A tryptophan sits on a helix near the end of Nodulation protein L, offering a broad aromatic face to anything that docks there. That helix and the neighboring strands and loops form the target site for an 84-residue helical minibinder.

Target sequence: MDELEKMSSGDFYRLTAPEVEHYQEAGIIWNDEFRQGNNLDRPAQLLRLNMHLSALGDQASFGTSFSCLNGPNIYIGHHFLAAGGLTIEDAGEVHIGDNVVVEAGAVVAQDLHANGVFAGIPAGKSLIWPMIADKCQLVV

Starting binder: SPKLLTDITDEDLDALIEKGKENPEDAKEIYKKELAEWMLSAIETAGDEEEFVADLSSFMIYLKESDSEDRQEILDVLMDIIFN

This is the structural model for those sequences.
């Protein structure tokens, strides 16, 4: 197993291995180029993401910005909604299920199960729902 | 009776939107109060946290996928309640 395979599987790996350094340099370049793109041109944004991520399902929305470590370690299902400012730390593989909503500014560092709403740094399920009832009571 | 968010009908949404259009200066407050009531009903109806979160995410996705600027405004207000 080479060092890229170790990195993607979550095993220990050498940071100075040539294949790891090249892979990380490619991620830096891609992120720089993506940041220079027009975030208001949503079809172009999604095309760049679809070309770089290993899976991106239909009808995704990423909001105003996005960054990752690598990109090809990211697998996203259908109907993904990020409110913007999303970071995915994909040193290892990150699998996001269908129908996932992520709050603005979240940092995703682990798999997110389908049909969920996630927030925080790192993004976690249910951090927002104990407070939702309280917030709703204040409004009604 | 209490119901899930995914039980909210297009008629319910259209009625809410109509109320907002009748009172444009108050529209966001009108949406916020009704959405809060719908969420409380969904919290009561859901069997557990996982069911409520799945219900909420499905409803948000339904609103997002709509080809309606009015429903996008409803989604924006809903996200404000949840995350603000």
């Amino acid at each position: 197993m080479d060092e890229l395979e170790k990195m993607s599987s979550g095993d220990f790996y050498r940071l100075t291995a040539p294949e790891v350094e090249h892979y990380q340099e490619a991620g830096i370049i891609w992120n720089d180029e993506f940041r220079q793109g027009n975030n208001l041109d949503r079809p172009a944004q999604l095309l760049r993401l679809n070309m770089h991520l290993s899976a991106l399902g239909d009808q995704a929305s990423f909001g105003t910005s996005f960054s990752c470590l690598n990109g090809p370690n990211i697998y996203i299902g259908h109907h993904f909604l990020a409110a913007g400012g999303l970071t995915i730390e994909d040193a290892g593989e990150v699998h996001i299920g269908d129908n996932v909503v992520v709050e603005a500014g979240a940092v995703v560092a682990q798999d997110l199960h389908a049909n969920g709403v996630f927030a925080g740094i790192p993004a976690g399920k249910s951090l927002i729902w104990p407070m939702i009832a309280d917030k709703c009571q204040l409004v009604v | 009776s209490p119901k899930l968010l995914t039980d909210i009908t297009d008629e319910d949404l259209d009625a809410l939107i109509e109320k907002g259009k009748e009172n444009p200066e108050d529209a966001k407050e009108i949406y916020k109060k009704e959405l809060a009531e719908w969420m409380l009903s969904a919290i009561e109806t859901a069997g557990d946290e996982e069911e409520f979160v799945a219900d909420l995410s499905s409803f948000m996705i339904y609103l997002k996928e709509s080809d309606s600027e009015d429903r996008q405004e409803i989604l924006d207000v809903l996200m404000d309640i949840i995350f603000n």

All structures and outcomes here come from computational prediction, and none from experiment. At the start, binder helix 2 lies along the target's last helix, helix 3 stretches from target W129 to L81, and helix 4 reaches target A83 and V117. Each round mutates the working design, the best binder so far.

## Round 1: E50D and L78M

Neither binder E50, in helix 3, nor L78, in helix 4, touches the target consistently. Mutating both is predicted to be helpful, and the pair enters the working design. D50 now rests against target N115, while M78 finds no lasting partner. The shorter acid may fit that loop better, but the two effects cannot be separated.

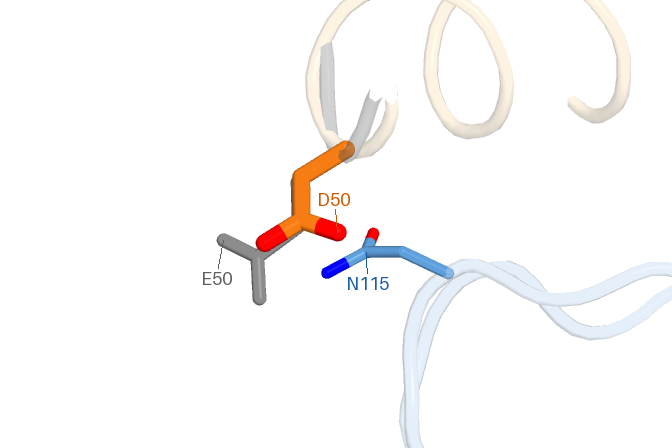
E50D beside target N115, with the old binder overlaid on the new pose, the old side chain gray, the new orange and the target blue. Only one of the repeated predictions is pictured each time, with dashes for its possible hydrogen bonds; a bond that most other predictions lack is treated as absent in the text.

## Round 2: K64F

Binder K64, in helix 3, lies against target S61 and L81. With phenylalanine there, predicted affinity is lower, so lysine stays. The ring keeps those neighbors and adds target R42 and F62, so the contacts alone do not explain the decline.

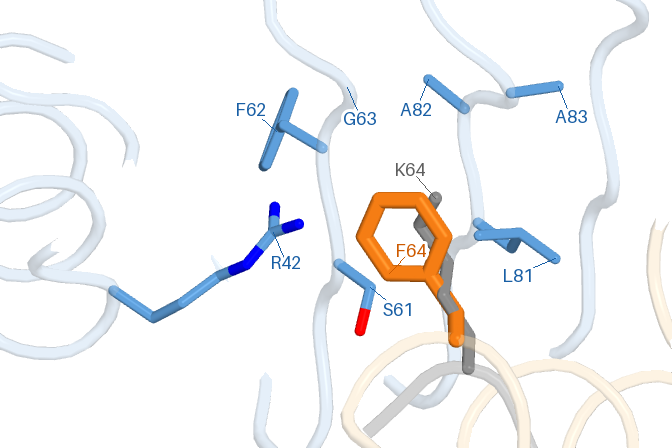
K64F among target R42, S61, F62 and L81.

## Round 3: M79R

Arginine replaces binder M79, which touches target A83 from helix 4. This is expected to enhance affinity greatly and is carried forward. R79 preserves that contact and forms a salt bridge with target E103. Its long stem probably stands in for methionine while its positive tip pairs with the acid.

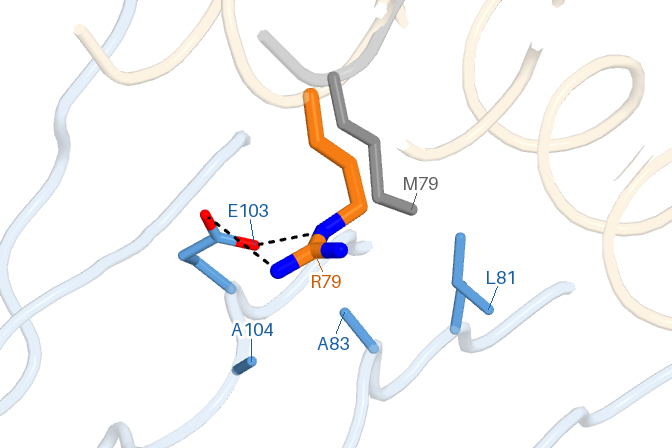
M79R near target A83 and E103.

## Round 4: F52L

Binder F52, in helix 3, nestles against target W129 and I132. Leucine is predicted to be very harmful and is discarded. The variant has no reliable docked position, which suggests that a smaller, branched side chain cannot replace ring-against-ring packing.

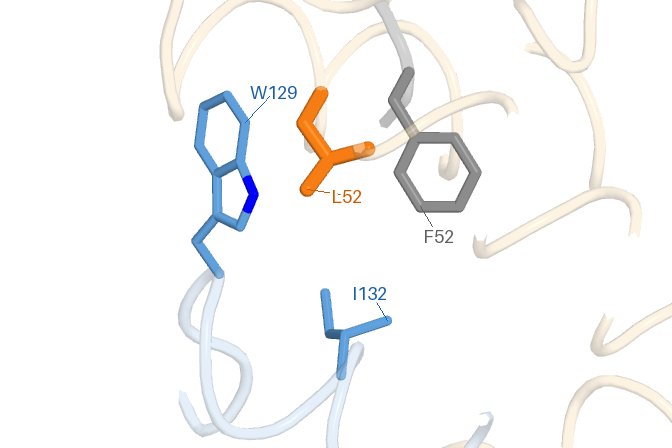
F52L with target W129 and I132.

## Round 5: A54S

This mutation adds a hydroxyl to binder A54, in helix 3 beside target N99. Predicted affinity is much lower, and alanine remains. Serine still meets N99, so the contacts offer no explanation, though partly burying a polar group may be costly.

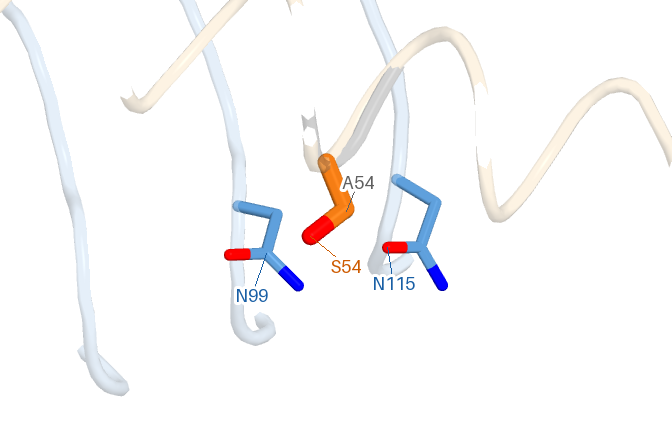
A54S beside target N99 and N115.

## Round 6: D50T and K64S

Binder D50 touches target N115. Binder K64 currently leans on target L81 and makes a backbone hydrogen bond to R42, close to that residue's like charge. Together, the mutations are predicted to diminish binding sharply, and neither is kept.

T50 still reaches target N115, but S64 only grazes its neighbors. Binder M60 also loses target V101, and binder I61 and E65 lose target S61. Shortening the lysine may loosen this end of helix 3, although D50T could share the blame.

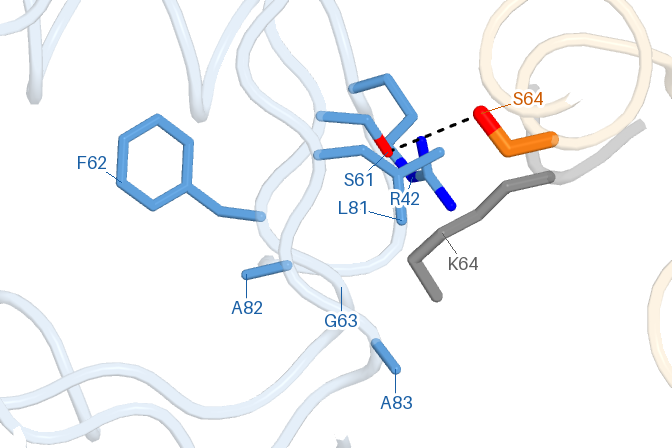
K64S among target R42, S61 and L81.

## Round 7: F83Y

Binder F83, in helix 4, sits against target E103, V117, A119 and S126. Tyrosine is expected to reduce affinity substantially, so the working design stands. The binder can no longer be placed with confidence, perhaps because this patch has little room for an added hydroxyl.

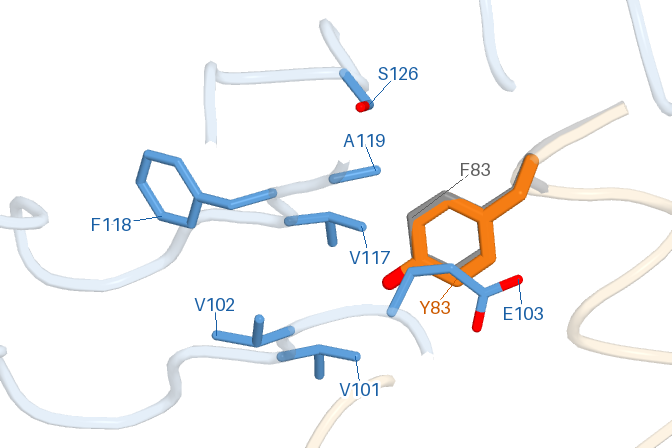
F83Y overlaid on the earlier design's pose, near target E103, V117, A119 and S126.

## Round 8: S57A and I82L

Binder S57, in helix 3, touches target N99, while binder I82, in helix 4, contacts target L127 and makes a backbone hydrogen bond to K135. The pair is predicted to boost binding and joins the working design.

A57 stays against target N99, L82 merely brushes target L127, I132 and K135, and binder L40 loses target A133. These thinner contacts do not explain the gain. Alanine and leucine both favor helices, so either might steady the binder's fold.

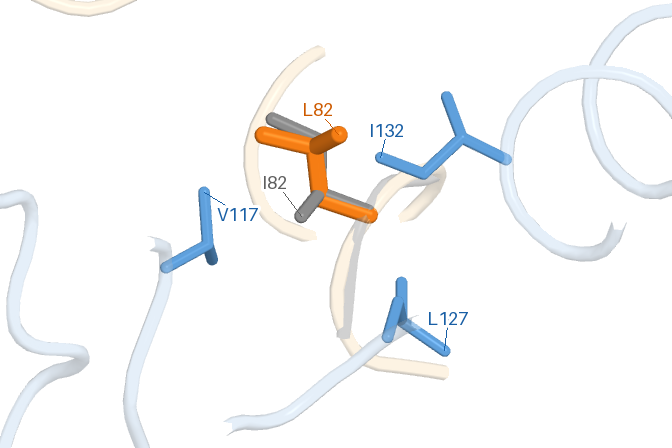
I82L near target V117, L127 and I132.

## Round 9: F83L

Leucine takes the place of binder F83 against target E103, V117, A119 and S126. Predicted affinity is far lower, and the mutation is dropped. No dependable pose emerges, hinting that hydrophobicity is insufficient without the ring's size and shape.

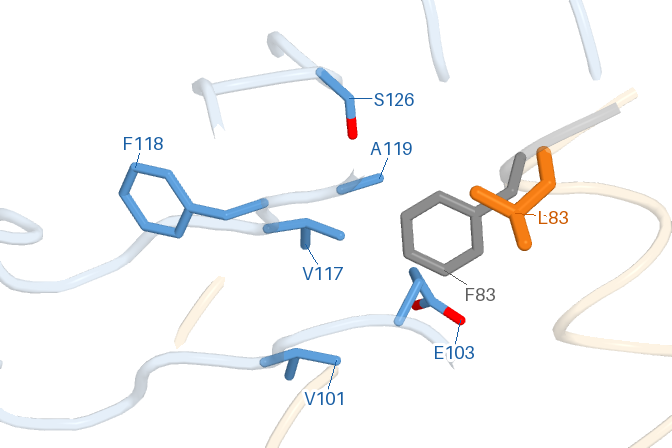
F83L with target E103, V117, A119 and S126.

## Round 10: K64F

Binder K64 now lies against target L81 and A83 and hydrogen-bonds to the latter's backbone. In this setting, phenylalanine is predicted to be very harmful and is rejected. F64 touches target S61 and L81, while binder I61 and E65 lose target S61. The ring cannot supply lysine's hydrogen bond, and new packing elsewhere, on target I132 and A133, apparently fails to compensate.

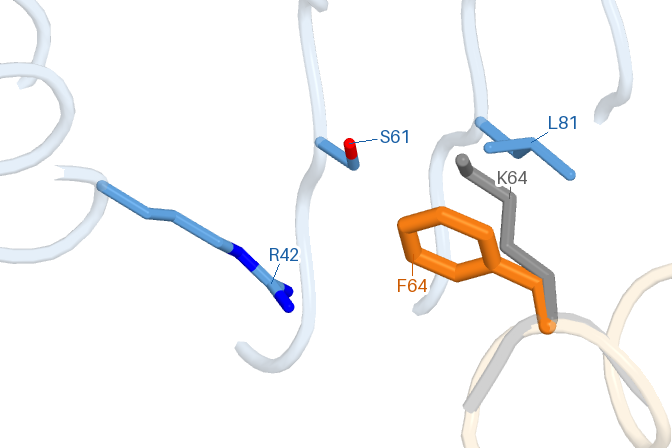
K64F near target R42, S61 and L81, with the old binder overlaid on the new pose.

## Round 11: F52G and A57L

One mutation strips binder F52 of the side chain that meets target W129 and I132, and the other enlarges binder A57 beside target N99. The combination is expected to reduce affinity severely and is set aside. Docking becomes uncertain. Lost aromatic packing, a more flexible helix or crowding could each contribute.

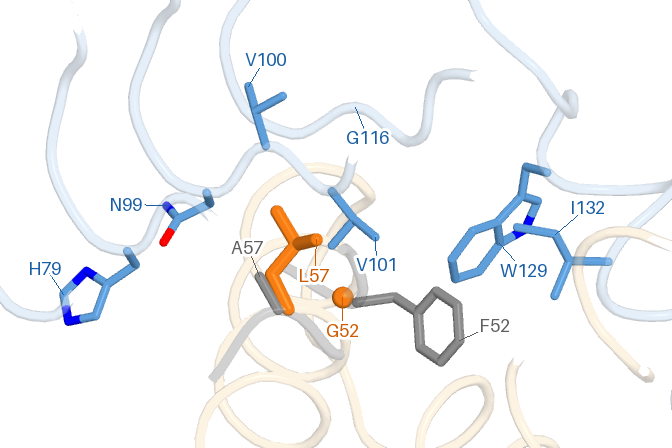
F52G and A57L overlaid on the earlier design's pose, with target N99, W129 and I132.

## Round 12: F83K

This mutation puts a positive charge where binder F83 meets target E103, V117, A119 and S126. It is predicted to diminish binding greatly, so phenylalanine stays. K83 forms no salt bridge with target E103 and only skims K135. Helix 3 contacts also shift, with binder D50 replacing E49 as the partner of target K125. Vacating the ring's patch is the likely cost.

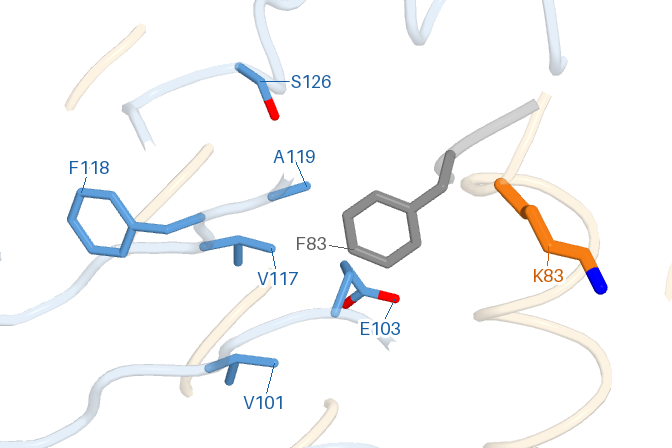
K83 and the F83 it replaces, with target E103, V117, A119 and S126.

## Round 13: A36M and F52M

Binder A36, in helix 2, tucks against target C136 and V139, and binder F52 against target W129 and I132. With methionine at both positions, predicted affinity is much lower, and neither is retained. The complex has no trustworthy arrangement, possibly because of extra bulk between the helices, the missing ring, or both.

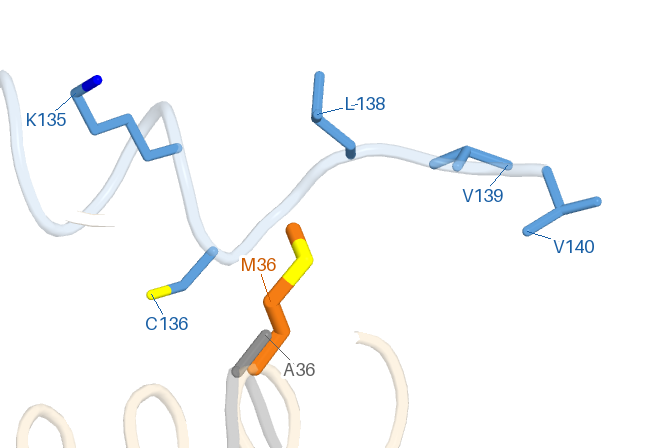
A36M beside target C136 and V139.

## Round 14: F83I

Binder F83, still against target E103, V117, A119 and S126, becomes isoleucine. The swap is predicted to be very harmful and goes no further. As with leucine, the binder's placement is unclear, again suggesting that this surface prefers a flat ring.

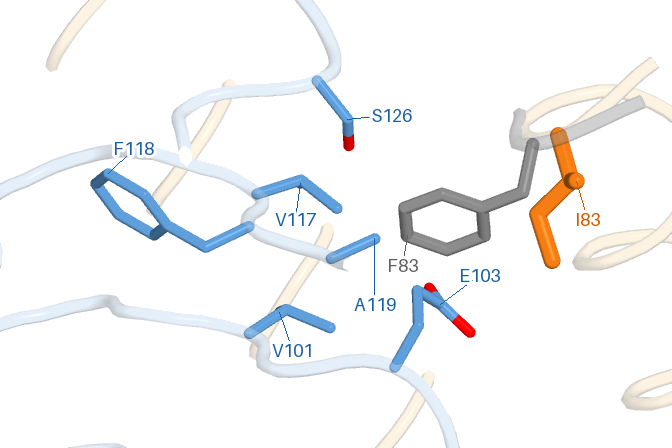
F83I near target E103, V117, A119 and S126.

## Round 15: A54L

Leucine replaces binder A54 next to target N99. This is expected to reduce affinity steeply, so alanine is kept. No convincing pose is found. Taken with the serine result, this suggests a tight spot suited to a small, nonpolar side chain.

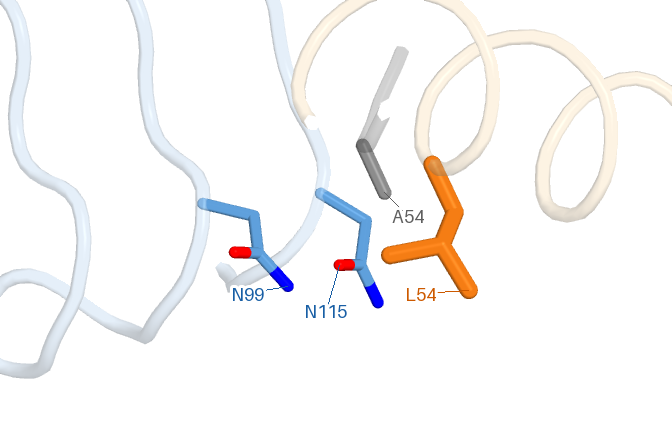
A54L with target N99 and N115.

## Round 16: I61H and L82Y

Binder I61, in helix 3, contacts target S61, H79 and L81, while binder L82 lightly touches target L127, I132 and K135. Predicted affinity is far lower for the double mutant, which is discarded. Its docking is unresolved. Histidine may be too polar or tyrosine too bulky, but neither is tested alone.

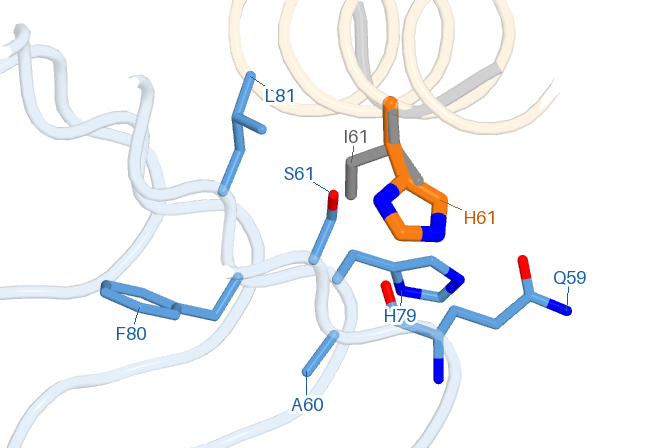
I61H overlaid on the earlier design's pose, near target S61, H79 and L81.

## Round 17: R79S

Binder R79 rests on target A83 and pairs with E103. Serine is predicted to diminish binding, so arginine remains. S79 has no persistent target contact, probably because it is too short, and binder E49 loses its salt bridge to target K125.

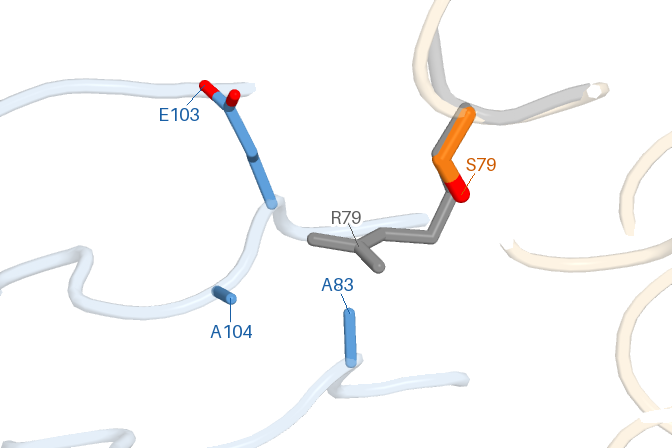
R79S near target A83 and E103.

## The resulting design

The best design overall comes from round 8 and carries E50D, S57A, L78M, M79R and I82L. Its interface is modelled with confidence, and its predicted affinity is much higher than the starting binder's.

Final binder: SPKLLTDITDEDLDALIEKGKENPEDAKEIYKKELAEWMLSAIETAGDEDEFVADLASFMIYLKESDSEDRQEILDVMRDILFN

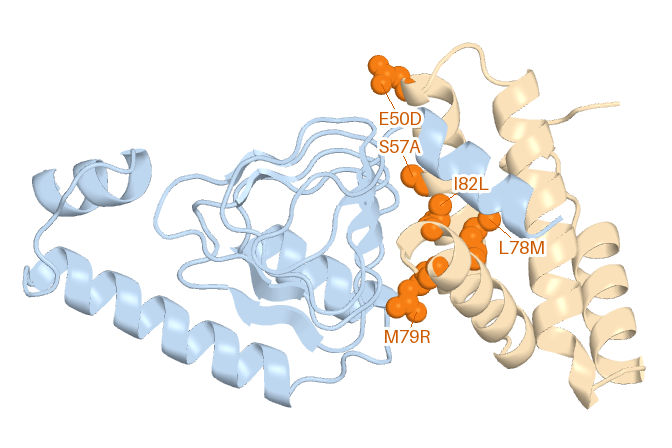
The whole final complex, with the target pale blue, the binder pale orange and side chains that differ from the start as orange spheres.

## What this target wants

The predictions favor phenylalanine at binder position 52, against target W129 and I132, and at binder position 83, on the patch around target V117 and A119. They also favor long, positive side chains at binder positions 79 and 64: arginine to pair with target E103, and lysine to lie along target L81 and hydrogen-bond to the A83 backbone.

Facing target N99, binder position 54 does best as alanine. Binder D50, A57, M78 and L82 are supported only as parts of paired mutations. Binder A36, M39, L40 and I43 supply nonpolar packing along the target helix, as M60 and I61 do on the strands, though none is tested individually.

The changes to avoid are replacing either phenylalanine, even with a close relative, adding bulk or polarity at binder position 54, and trading away the reach and charge of binder K64 or R79.